# A nanobody against a Riesia sulfurtransferase

The binder covers a mostly helical surface of a sulfurtransferase from Riesia, where aromatic and methionine side chains lie among lysines and polar amides. All structures and outcomes here are model predictions rather than experimental results.

Target sequence: MNELKKDLYKKDKEGFIKYPENWNQKVAFELAKLEGIELTMDHWKIINLIRKFYFKFGIFPKMRDLDEFLYKMYGNRLSSRKLYQLFPKNPIFQASKIAGLPKPTVCI

Starting nanobody: QVQLVESGGGLVQVGGSLRLSCVVSGSISENSFMGWYRQAPGKRREMVADILTVGTTGYAGSVKGRFTISRDNAKKTSYLQMNNVKPEDTGVYYCRLSQLDDYWGQGTQVTVSS

Predicted starting complex, target first:
Amino acid sequence: MNELKKDLYKKDKEGFIKYPENWNQKVAFELAKLEGIELTMDHWKIINLIRKFYFKFGIFPKMRDLDEFLYKMYGNRLSSRKLYQLFPKNPIFQASKIAGLPKPTVCI
Amino acid sequence: QVQLVESGGGLVQVGGSLRLSCVVSGSISENSFMGWYRQAPGKRREMVADILTVGTTGYAGSVKGRFTISRDNAKKTSYLQMNNVKPEDTGVYYCRLSQLDDYWGQGTQVTVSS
């Protein structure tokens, strides 16, 4: 049991987890802590959206996709400024990491 | 399949209290959100409250401090405790379960009378 939970936190050099199939909401809090992010419900909306998008389409959303899908799903938009306040380094990269998804391709 | 059934809506006086319940039949993911949304006539459906399986909550600013969301994972039920209700709280309240798919209840009317 503890050995398997230890493996849930095993990460590559960029902080992406090795075994995405073992992700859950508790693991997400631990991944966020390592990113220096205290998760709020606004973070969770983005994490949930990225997971849904990835599992539905097999690709990662771009910033424009996030804005459009947040509006469609929640009726409100988060500005680009707010998205970077939530995920300071890179919203797609950080949210995907915390969402337990594979590393996104390099953003152009 | 997954179905959501709301109950507890009705007429309530300004300043009063009302408790909504939503029961889920079918499978719930440990990674799910449960939530409550509302829609007033002529307006878009808006988020009221969300809750994770692990108990983390979030609220719309207009209801913070007055409404409390909770969930009982064993009963597959979410609750919205509405206290100190205002006329602007009038609307149809929808339960939502969000996992890989989204599921909605049929809605329950809440009417706040002065």
């Amino acid at each position: 049991m503890n050995e398997l939970k230890k493996d849930l936190y095993k990460k590559d050099k960029e902080g992406f987890i090795k075994y995405p199939e073992n992700w859950n909401q508790k693991v997400a809090f631990e991944l966020a802590k390592l990113e220096g992010i205290e998760l709020t419900m606004d973070h969770w909306k983005i994490i949930n959206l990225i997971r849904k998008f990835y599992f539905k389409f097999g690709i990662f959303p771009k910033m424009r996709d996030l804005d459009e899908f947040l509006y469609k799903m929640y009726g409100n938009r988060l500005s680009s400024r707010k998205l970077y306040q939530l995920f300071p380094k890179n919203p797609i990269f950080q949210a995907s990491k915390i969402a337990g998804l594979p590393k996104p391709t390099v953003c152009i | 399949q997954v179905q959501l059934v709301e109950s507890g809506g009705g007429l309530v006086q300004v300043g009063g209290s009302l408790r909504l319940s939503c029961v889920v039949s079918g499978s719930i993911s440990e990674n799910s959100f449960m939530g409550w949304y509302r829609q007033a006539p002529g307006k878009r459906r808006e988020m009221v409250a969300d809750i994770l399986t692990v108990g983390t909550t979030g609220y719309a600013g207009s209801v913070k401090g007055r409404f409390t969301i909770s969930r009982d994972n064993a009963k597959k039920t979410s609750y919205l405790q509405m206290n100190n209700v205002k006329p602007e709280d009038t609307g149809v309240y929808y339960c939502r379960l969000s996992q890989l798919d989204d599921y909605w209840g049929q809605g329950t009317q809440v009417t706040v009378s002065s």

Numbering runs sequentially along each chain, not by an antibody scheme. Mutations are always in the binder, whose binding loops are CDR1, CDR2 and CDR3. Each mutant is made from and compared with the parent, the best design so far.

## 1. E30S/T53V

Problem: How does E30S/T53V bind compared with the parent?

Solution: It is predicted to bind more weakly. In CDR1, Glu30 rests against target Asn24, which serine only grazes. In CDR2, Val53 keeps threonine's backbone hydrogen bond to target Gln25. Binder Asn31 loses its Asn24 contact and one bond to Gln25, perhaps outweighing gains elsewhere.

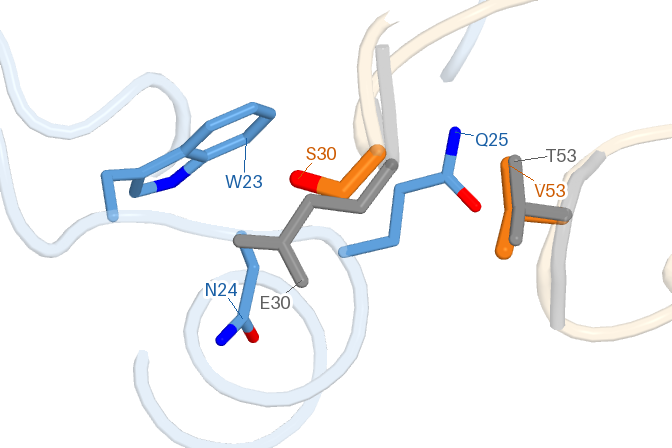
E30S/T53V near target Asn24 and Gln25, with old side chains gray, new ones orange and target residues blue. These views use one predicted model apiece and draw its polar contacts as dashes; the discussion ignores those that don't recur across predictions.

## 2. N31T/S32Y/G58V

Problem: Is binding impaired by N31T/S32Y/G58V?

Solution: Yes, severely, the prediction says, and no reliable pose emerges. In the parent, Asn31 and Ser32 hydrogen-bond to target Gln25, while Gly58 in CDR2 skims target Met41. Bulkier or branched residues may distort these loops.

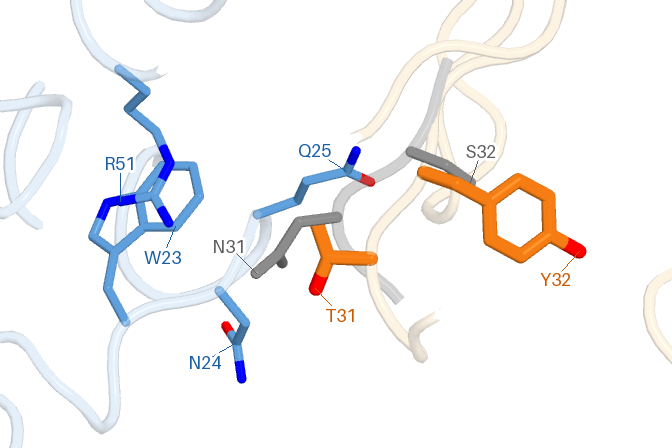
N31T/S32Y laid onto the parent's pose, near target Trp23, Asn24 and Gln25.

## 3. N31G/T53I/L100N

Problem: Which binds more tightly, N31G/T53I/L100N or the parent?

Solution: The parent, by a wide predicted margin. The mutant cannot be placed confidently. Glycine removes the Asn31 side chain that lies against target Trp23 and Asn24, and polar asparagine replaces CDR3's Leu100 beside target Phe55. Their effects cannot be separated from that of Ile53.

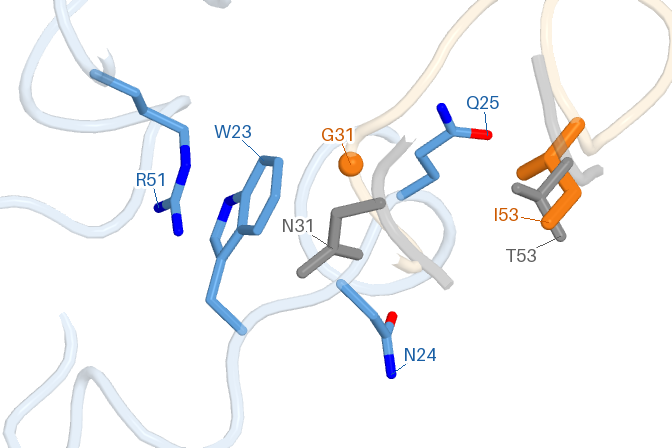
N31G/T53I near target Trp23, Asn24 and Gln25.

## 4. F33M/L52T/V54Q

Problem: Were the binder to carry F33M/L52T/V54Q, how would it fare?

Solution: Likely far worse, with no dependable pose predicted. In the parent, Phe33 of CDR1 contacts target Met41, Trp44 and Asn48; Leu52 of CDR2 contacts Gln25 and Trp44; and Val54 contacts Gln25 and Lys26. Changing three hydrophobic residues together may undo this packing.

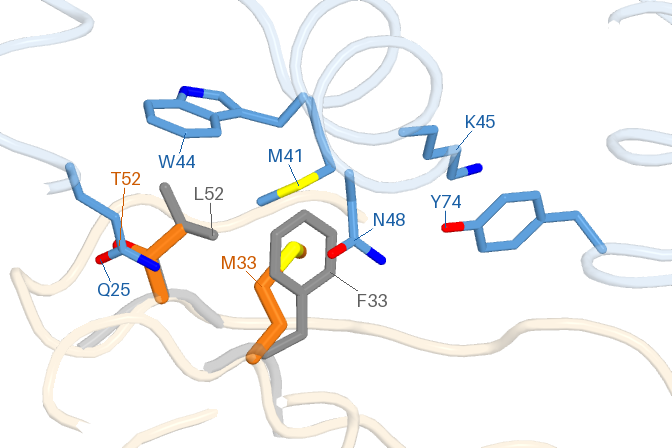
F33M/L52T laid onto the parent's pose, near target Gln25, Met41 and Trp44.

## 5. N31L/R96H

Problem: Would N31L/R96H outcompete the parent for the target?

Solution: Plausibly not; they are predicted to be evenly matched. Leu31 trades asparagine's hydrogen bonds for packing against target Trp23, Gln25 and Trp44. In CDR3, His96 removes a positive charge near target Lys52. However, binder Ser32 and Thr53 lose their bonds to Gln25, so gains and losses may cancel.

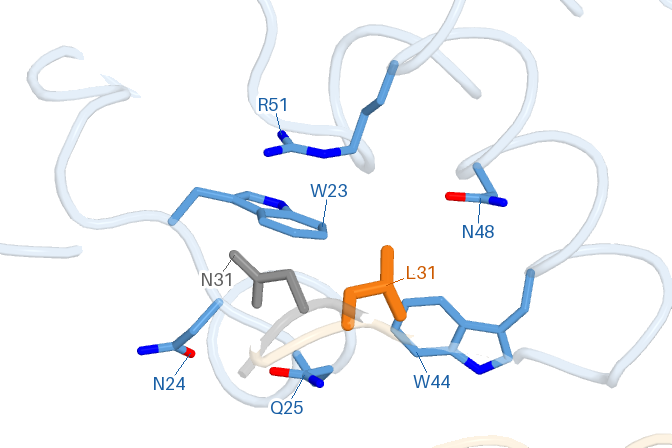
N31L near target Trp23, Gln25 and Trp44.

## 6. L52S/S98A/D102Y

Problem: How does L52S/S98A/D102Y bind relative to the parent?

Solution: Much more weakly in the prediction, with an uncertain pose. In the parent's CDR3, Ser98 hydrogen-bonds to target Asn48 and Lys52, and Asp102 forms a salt bridge with that lysine. The mutant discards both the hydroxyl and the acid, along with the leucine covering target Trp44.

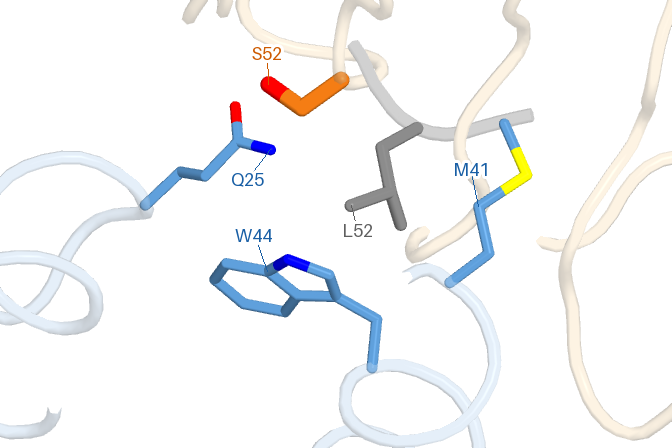
L52S near target Gln25, Met41 and Trp44.

## 7. N31R/V54L/L100H

Problem: Does N31R/V54L/L100H impair binding?

Solution: Yes, the predicted loss is large, and no convincing pose forms. Binder positions 31 and 54, which both hydrogen-bond to target Gln25 in the parent, grow larger, while a more polar histidine replaces the leucine on target Phe55. Crowding is possible, but the cause is unresolved.

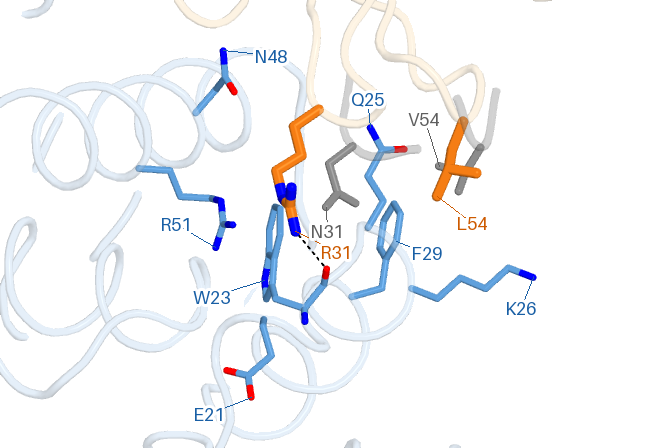
N31R/V54L near target Trp23, Gln25 and Lys26.

## 8. F33A/G58V

Problem: Of F33A/G58V and the parent, which binds more tightly?

Solution: The parent is strongly favored, and the mutant has no trustworthy predicted pose. Alanine removes the ring lying on target Met41, Trp44 and Asn48, while valine restricts a flexible glycine position. G58V appears in a second poor mutant here, but neither isolates it.

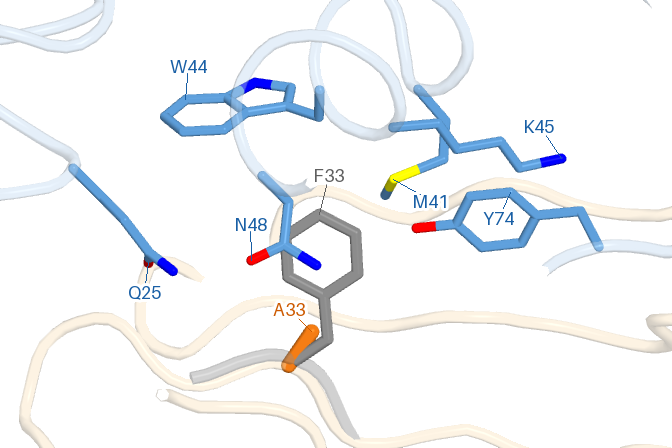
F33A laid onto the parent's pose, near target Met41, Trp44 and Asn48.

## 9. E30Y/T56R/R96E

Problem: How would a binder carrying E30Y/T56R/R96E fare?

Solution: It is expected to do worse than the parent. Tyr30 keeps the contact with target Asn24. In CDR2, Arg56 reaches further than threonine, meeting target Phe29 and hydrogen-bonding to the Leu39 backbone. Yet Glu96 finds no stable partner, despite a charge complementary to target Lys52, and binder Phe33 leaves target Trp44.

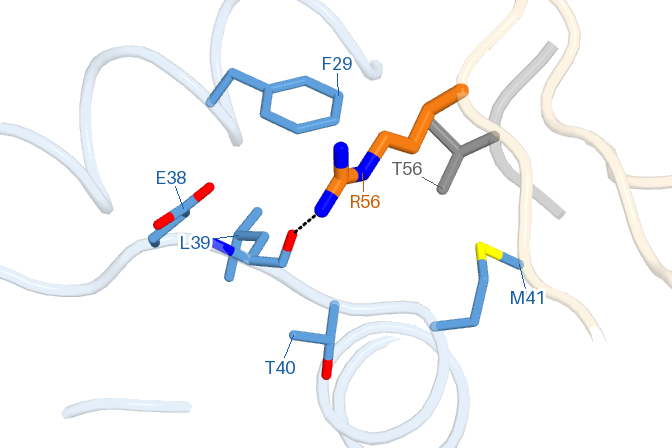
T56R near target Phe29 and Leu39.

## 10. F33L/D102N

Problem: Would F33L/D102N outcompete the parent?

Solution: No, it is predicted to lose. Leu33 retains target Met41 but not Trp44 or Asn48. Neutral Asn102 reduces the salt bridge with target Lys52 to a hydrogen bond, which may matter on this lysine-bearing surface. A salt bridge from binder Asp50 to target Lys45 apparently cannot compensate.

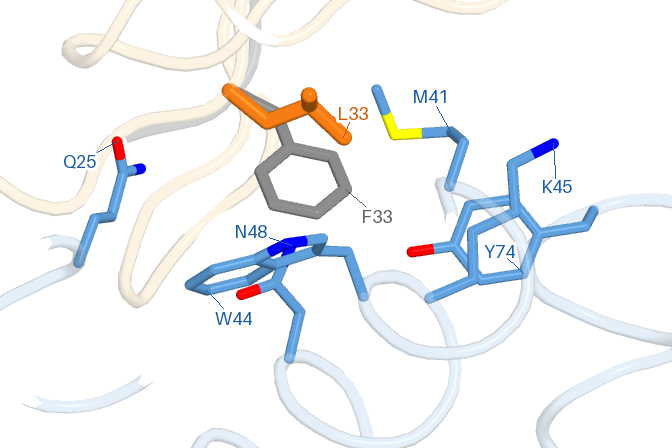
F33L near target Met41, Trp44 and Asn48.

## 11. L52Y/T57S/R96K

Problem: How does L52Y/T57S/R96K bind compared with the parent?

Solution: It is modelled as weaker, and its pose is doubtful. Tyrosine may fit poorly where leucine sits against target Gln25 and Trp44. The other mutations are chemically milder: Ser57 trims a CDR2 residue skirting target Met41, and Lys96 keeps the positive charge.

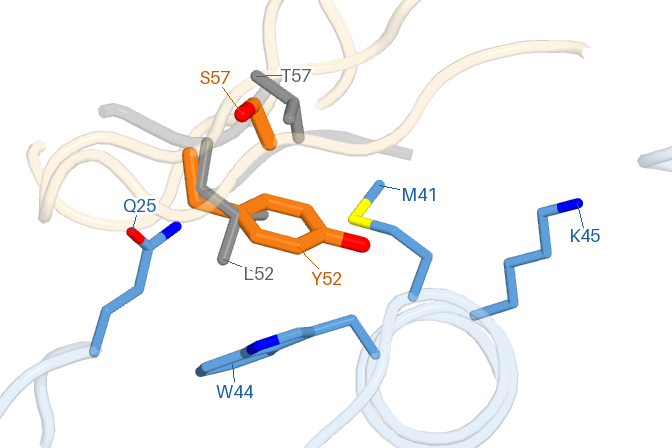
L52Y/T57S near target Gln25, Met41 and Trp44.

## 12. D50H/T53D/T56N

Problem: Is binding impaired by D50H/T53D/T56N?

Solution: Yes, according to the prediction. Within CDR2, His50 packs against target Met41 and Trp44, Asp53 keeps the backbone bond to Gln25, and Asn56 meets Phe29. But binder Leu100 leaves target Phe55, and histidine removes an acid near target Lys45, possibly offsetting the added packing.

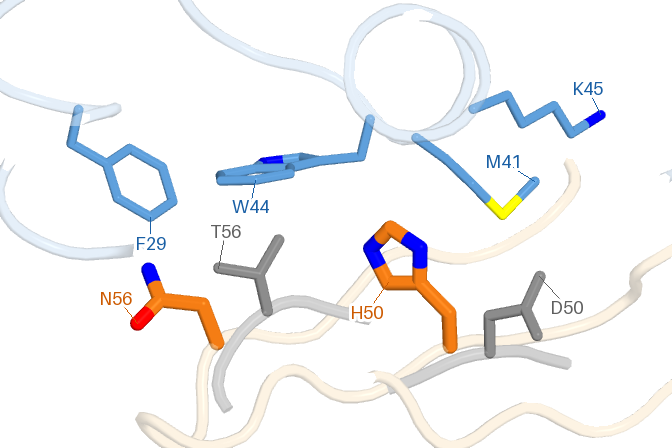
D50H/T56N near target Phe29, Met41, Trp44 and Lys45.

## 13. D50A/T57L/S98Y

Problem: Which is the tighter binder, D50A/T57L/S98Y or the parent?

Solution: The parent, by far, in a prediction that leaves the mutant's placement unclear. Tyrosine may be too large for Ser98's site at target Asn48 and Lys52. Meanwhile, Ala50 gives up the acid near target Lys45, and Leu57 adds bulk near Met41.

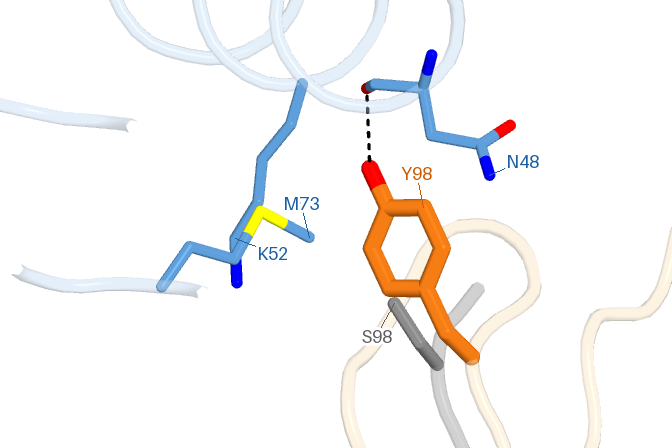
S98Y near target Asn48, Lys52 and Met73.

## 14. T56V/T57S/S98D

Problem: Were the binder to carry T56V/T57S/S98D, how would it fare?

Solution: Likely better, the prediction says, so this mutant becomes the parent. Asp98 keeps serine's hydrogen bond to target Asn48, adds one to Tyr74, and takes over the Lys52 salt bridge from binder Asp102. A short acid seems well suited here, though the three mutations share the credit.

Val56 settles against target Phe29, which threonine only brushes, and Ser57 stays peripheral. Binder Asp50 pairs with target Lys45, and the binder's framework Arg44 hydrogen-bonds to target Tyr71.

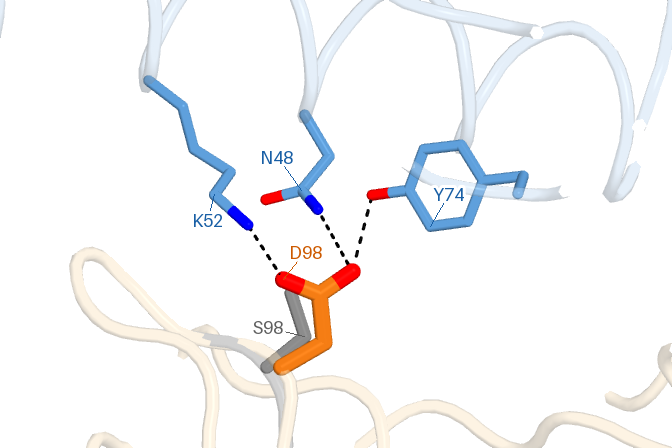
S98D near target Asn48, Lys52 and Tyr74.

## 15. E30R/F33I

Problem: Would E30R/F33I outcompete the new parent?

Solution: No, it would be expected to lose. Arg30 only skims target Asn24, where glutamate packs. Branched Ile33 keeps target Asn48 but misses Met41, Trp44 and Lys45, all of which phenylalanine reaches. Either mutation could be responsible.

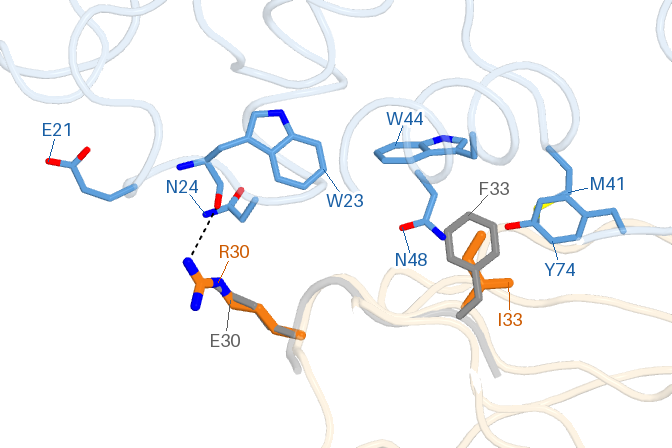
E30R/F33I near target Asn24, Met41, Trp44 and Asn48.

## 16. V56F/S57K/R96Y

Problem: How does V56F/S57K/R96Y bind relative to the parent?

Solution: More weakly, by prediction. Phe56 extends valine's contact with target Phe29 to Thr40, Met41 and Trp44, while Lys57 remains marginal. Tyr96, however, loses arginine's hydrogen bond to the target's Met73 backbone. Broader packing does not guarantee a better design.

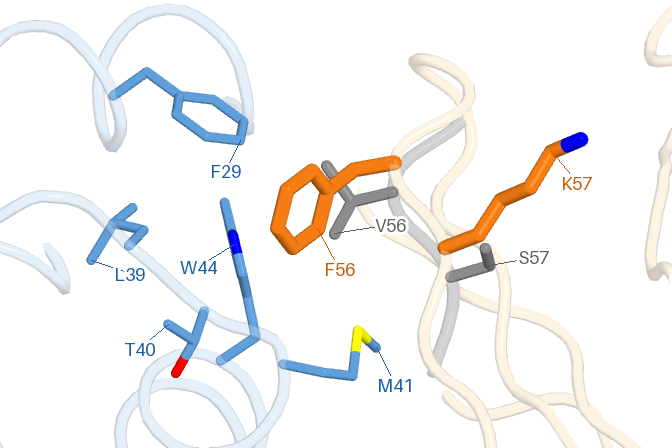
V56F/S57K near target Phe29, Thr40, Met41 and Trp44.

## 17. V56L/L100I

Problem: Does V56L/L100I impair binding?

Solution: No, predicted binding is preserved, and the parent stays. Leu56 exchanges target Phe29 for Thr40 and Met41, while Ile100 loosens the contact with target Phe55. Close packing on Phe55 may therefore be dispensable.

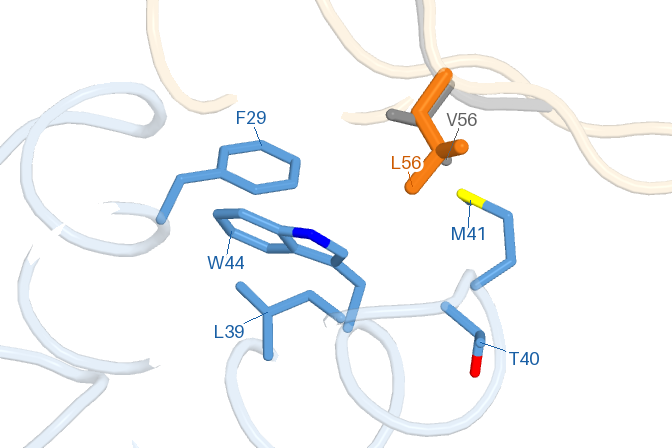
V56L near target Phe29, Thr40 and Met41.

## 18. S32T/F33I/V56I

Problem: Between S32T/F33I/V56I and the parent, which binds more tightly?

Solution: The prediction favors the parent. Thr32 keeps the backbone bond to target Gln25, and Ile56 stays on target Phe29. Ile33 again reaches only target Asn48, and binder Asn31 loses its backbone bond to Gln25. Adjacent branched residues may strain CDR1.

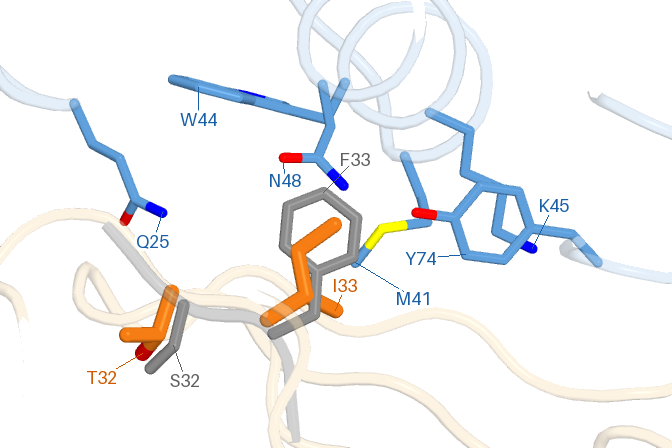
S32T/F33I near target Gln25, Trp44 and Asn48.

## 19. F33A/L100E

Problem: How would a binder carrying F33A/L100E fare?

Solution: It is predicted to do better, and it replaces the parent. Ala33 gives up the ring's packing and just brushes target Trp44, while binder Val56 gains target Thr40 and Met41. Glu100 leaves target Phe55 and lies loosely near Lys52, perhaps adding electrostatic attraction.

These contacts do not fully explain the gain. F33A fares badly in mutant 8, so its effect may depend on the accompanying mutations.

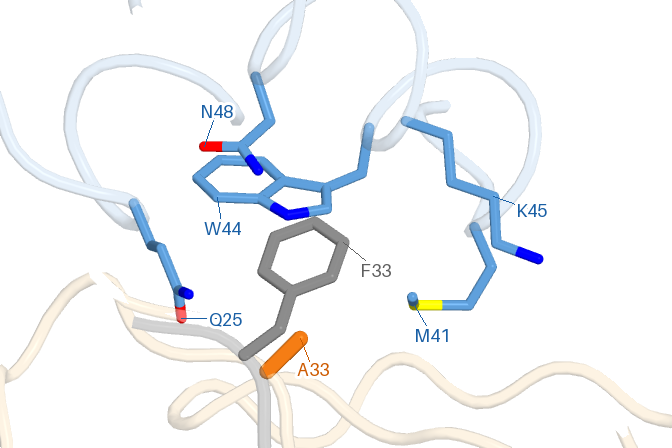
F33A near target Met41, Trp44 and Asn48.

## What the target wants

The best design carries F33A/T56V/T57S/S98D/L100E. It has a confidently modelled interface and is predicted to bind far better than the starting nanobody.

Final nanobody: QVQLVESGGGLVQVGGSLRLSCVVSGSISENSAMGWYRQAPGKRREMVADILTVGVSGYAGSVKGRFTISRDNAKKTSYLQMNNVKPEDTGVYYCRLDQEDDYWGQGTQVTVSS

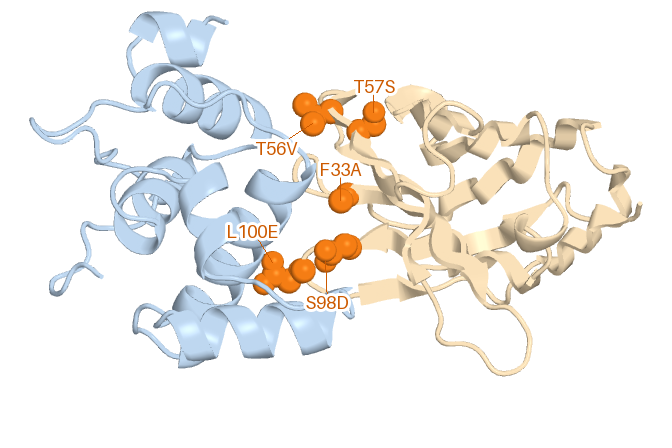
The final complex, with the target pale blue, the binder pale orange and side chains that differ from the start as orange spheres.

The predictions favor a binder that holds target Gln25 through the backbones of Asn31, Ser32, Thr53 and Val54. Around target Met41 and Trp44, they favor aliphatic packing from Leu52 and from valine or leucine at binder position 56. Position 33 needs no aromatic ring in the final setting, where alanine serves.

They also favor acids facing the target's lysines: binder Asp50 at Lys45, Asp98 at Lys52, and possibly Glu100 nearby. Asp98 additionally bonds to target Asn48 and Tyr74, while binder Arg96 and Arg44 secure the target's Met73 backbone and Tyr71.

Because every mutant combines mutations, the warnings are tentative. The predictions disfavor designs that replace binder Leu52, Glu30 or the acid at 50, or that put valine at 58, isoleucine at 33, or alanine or tyrosine at 98.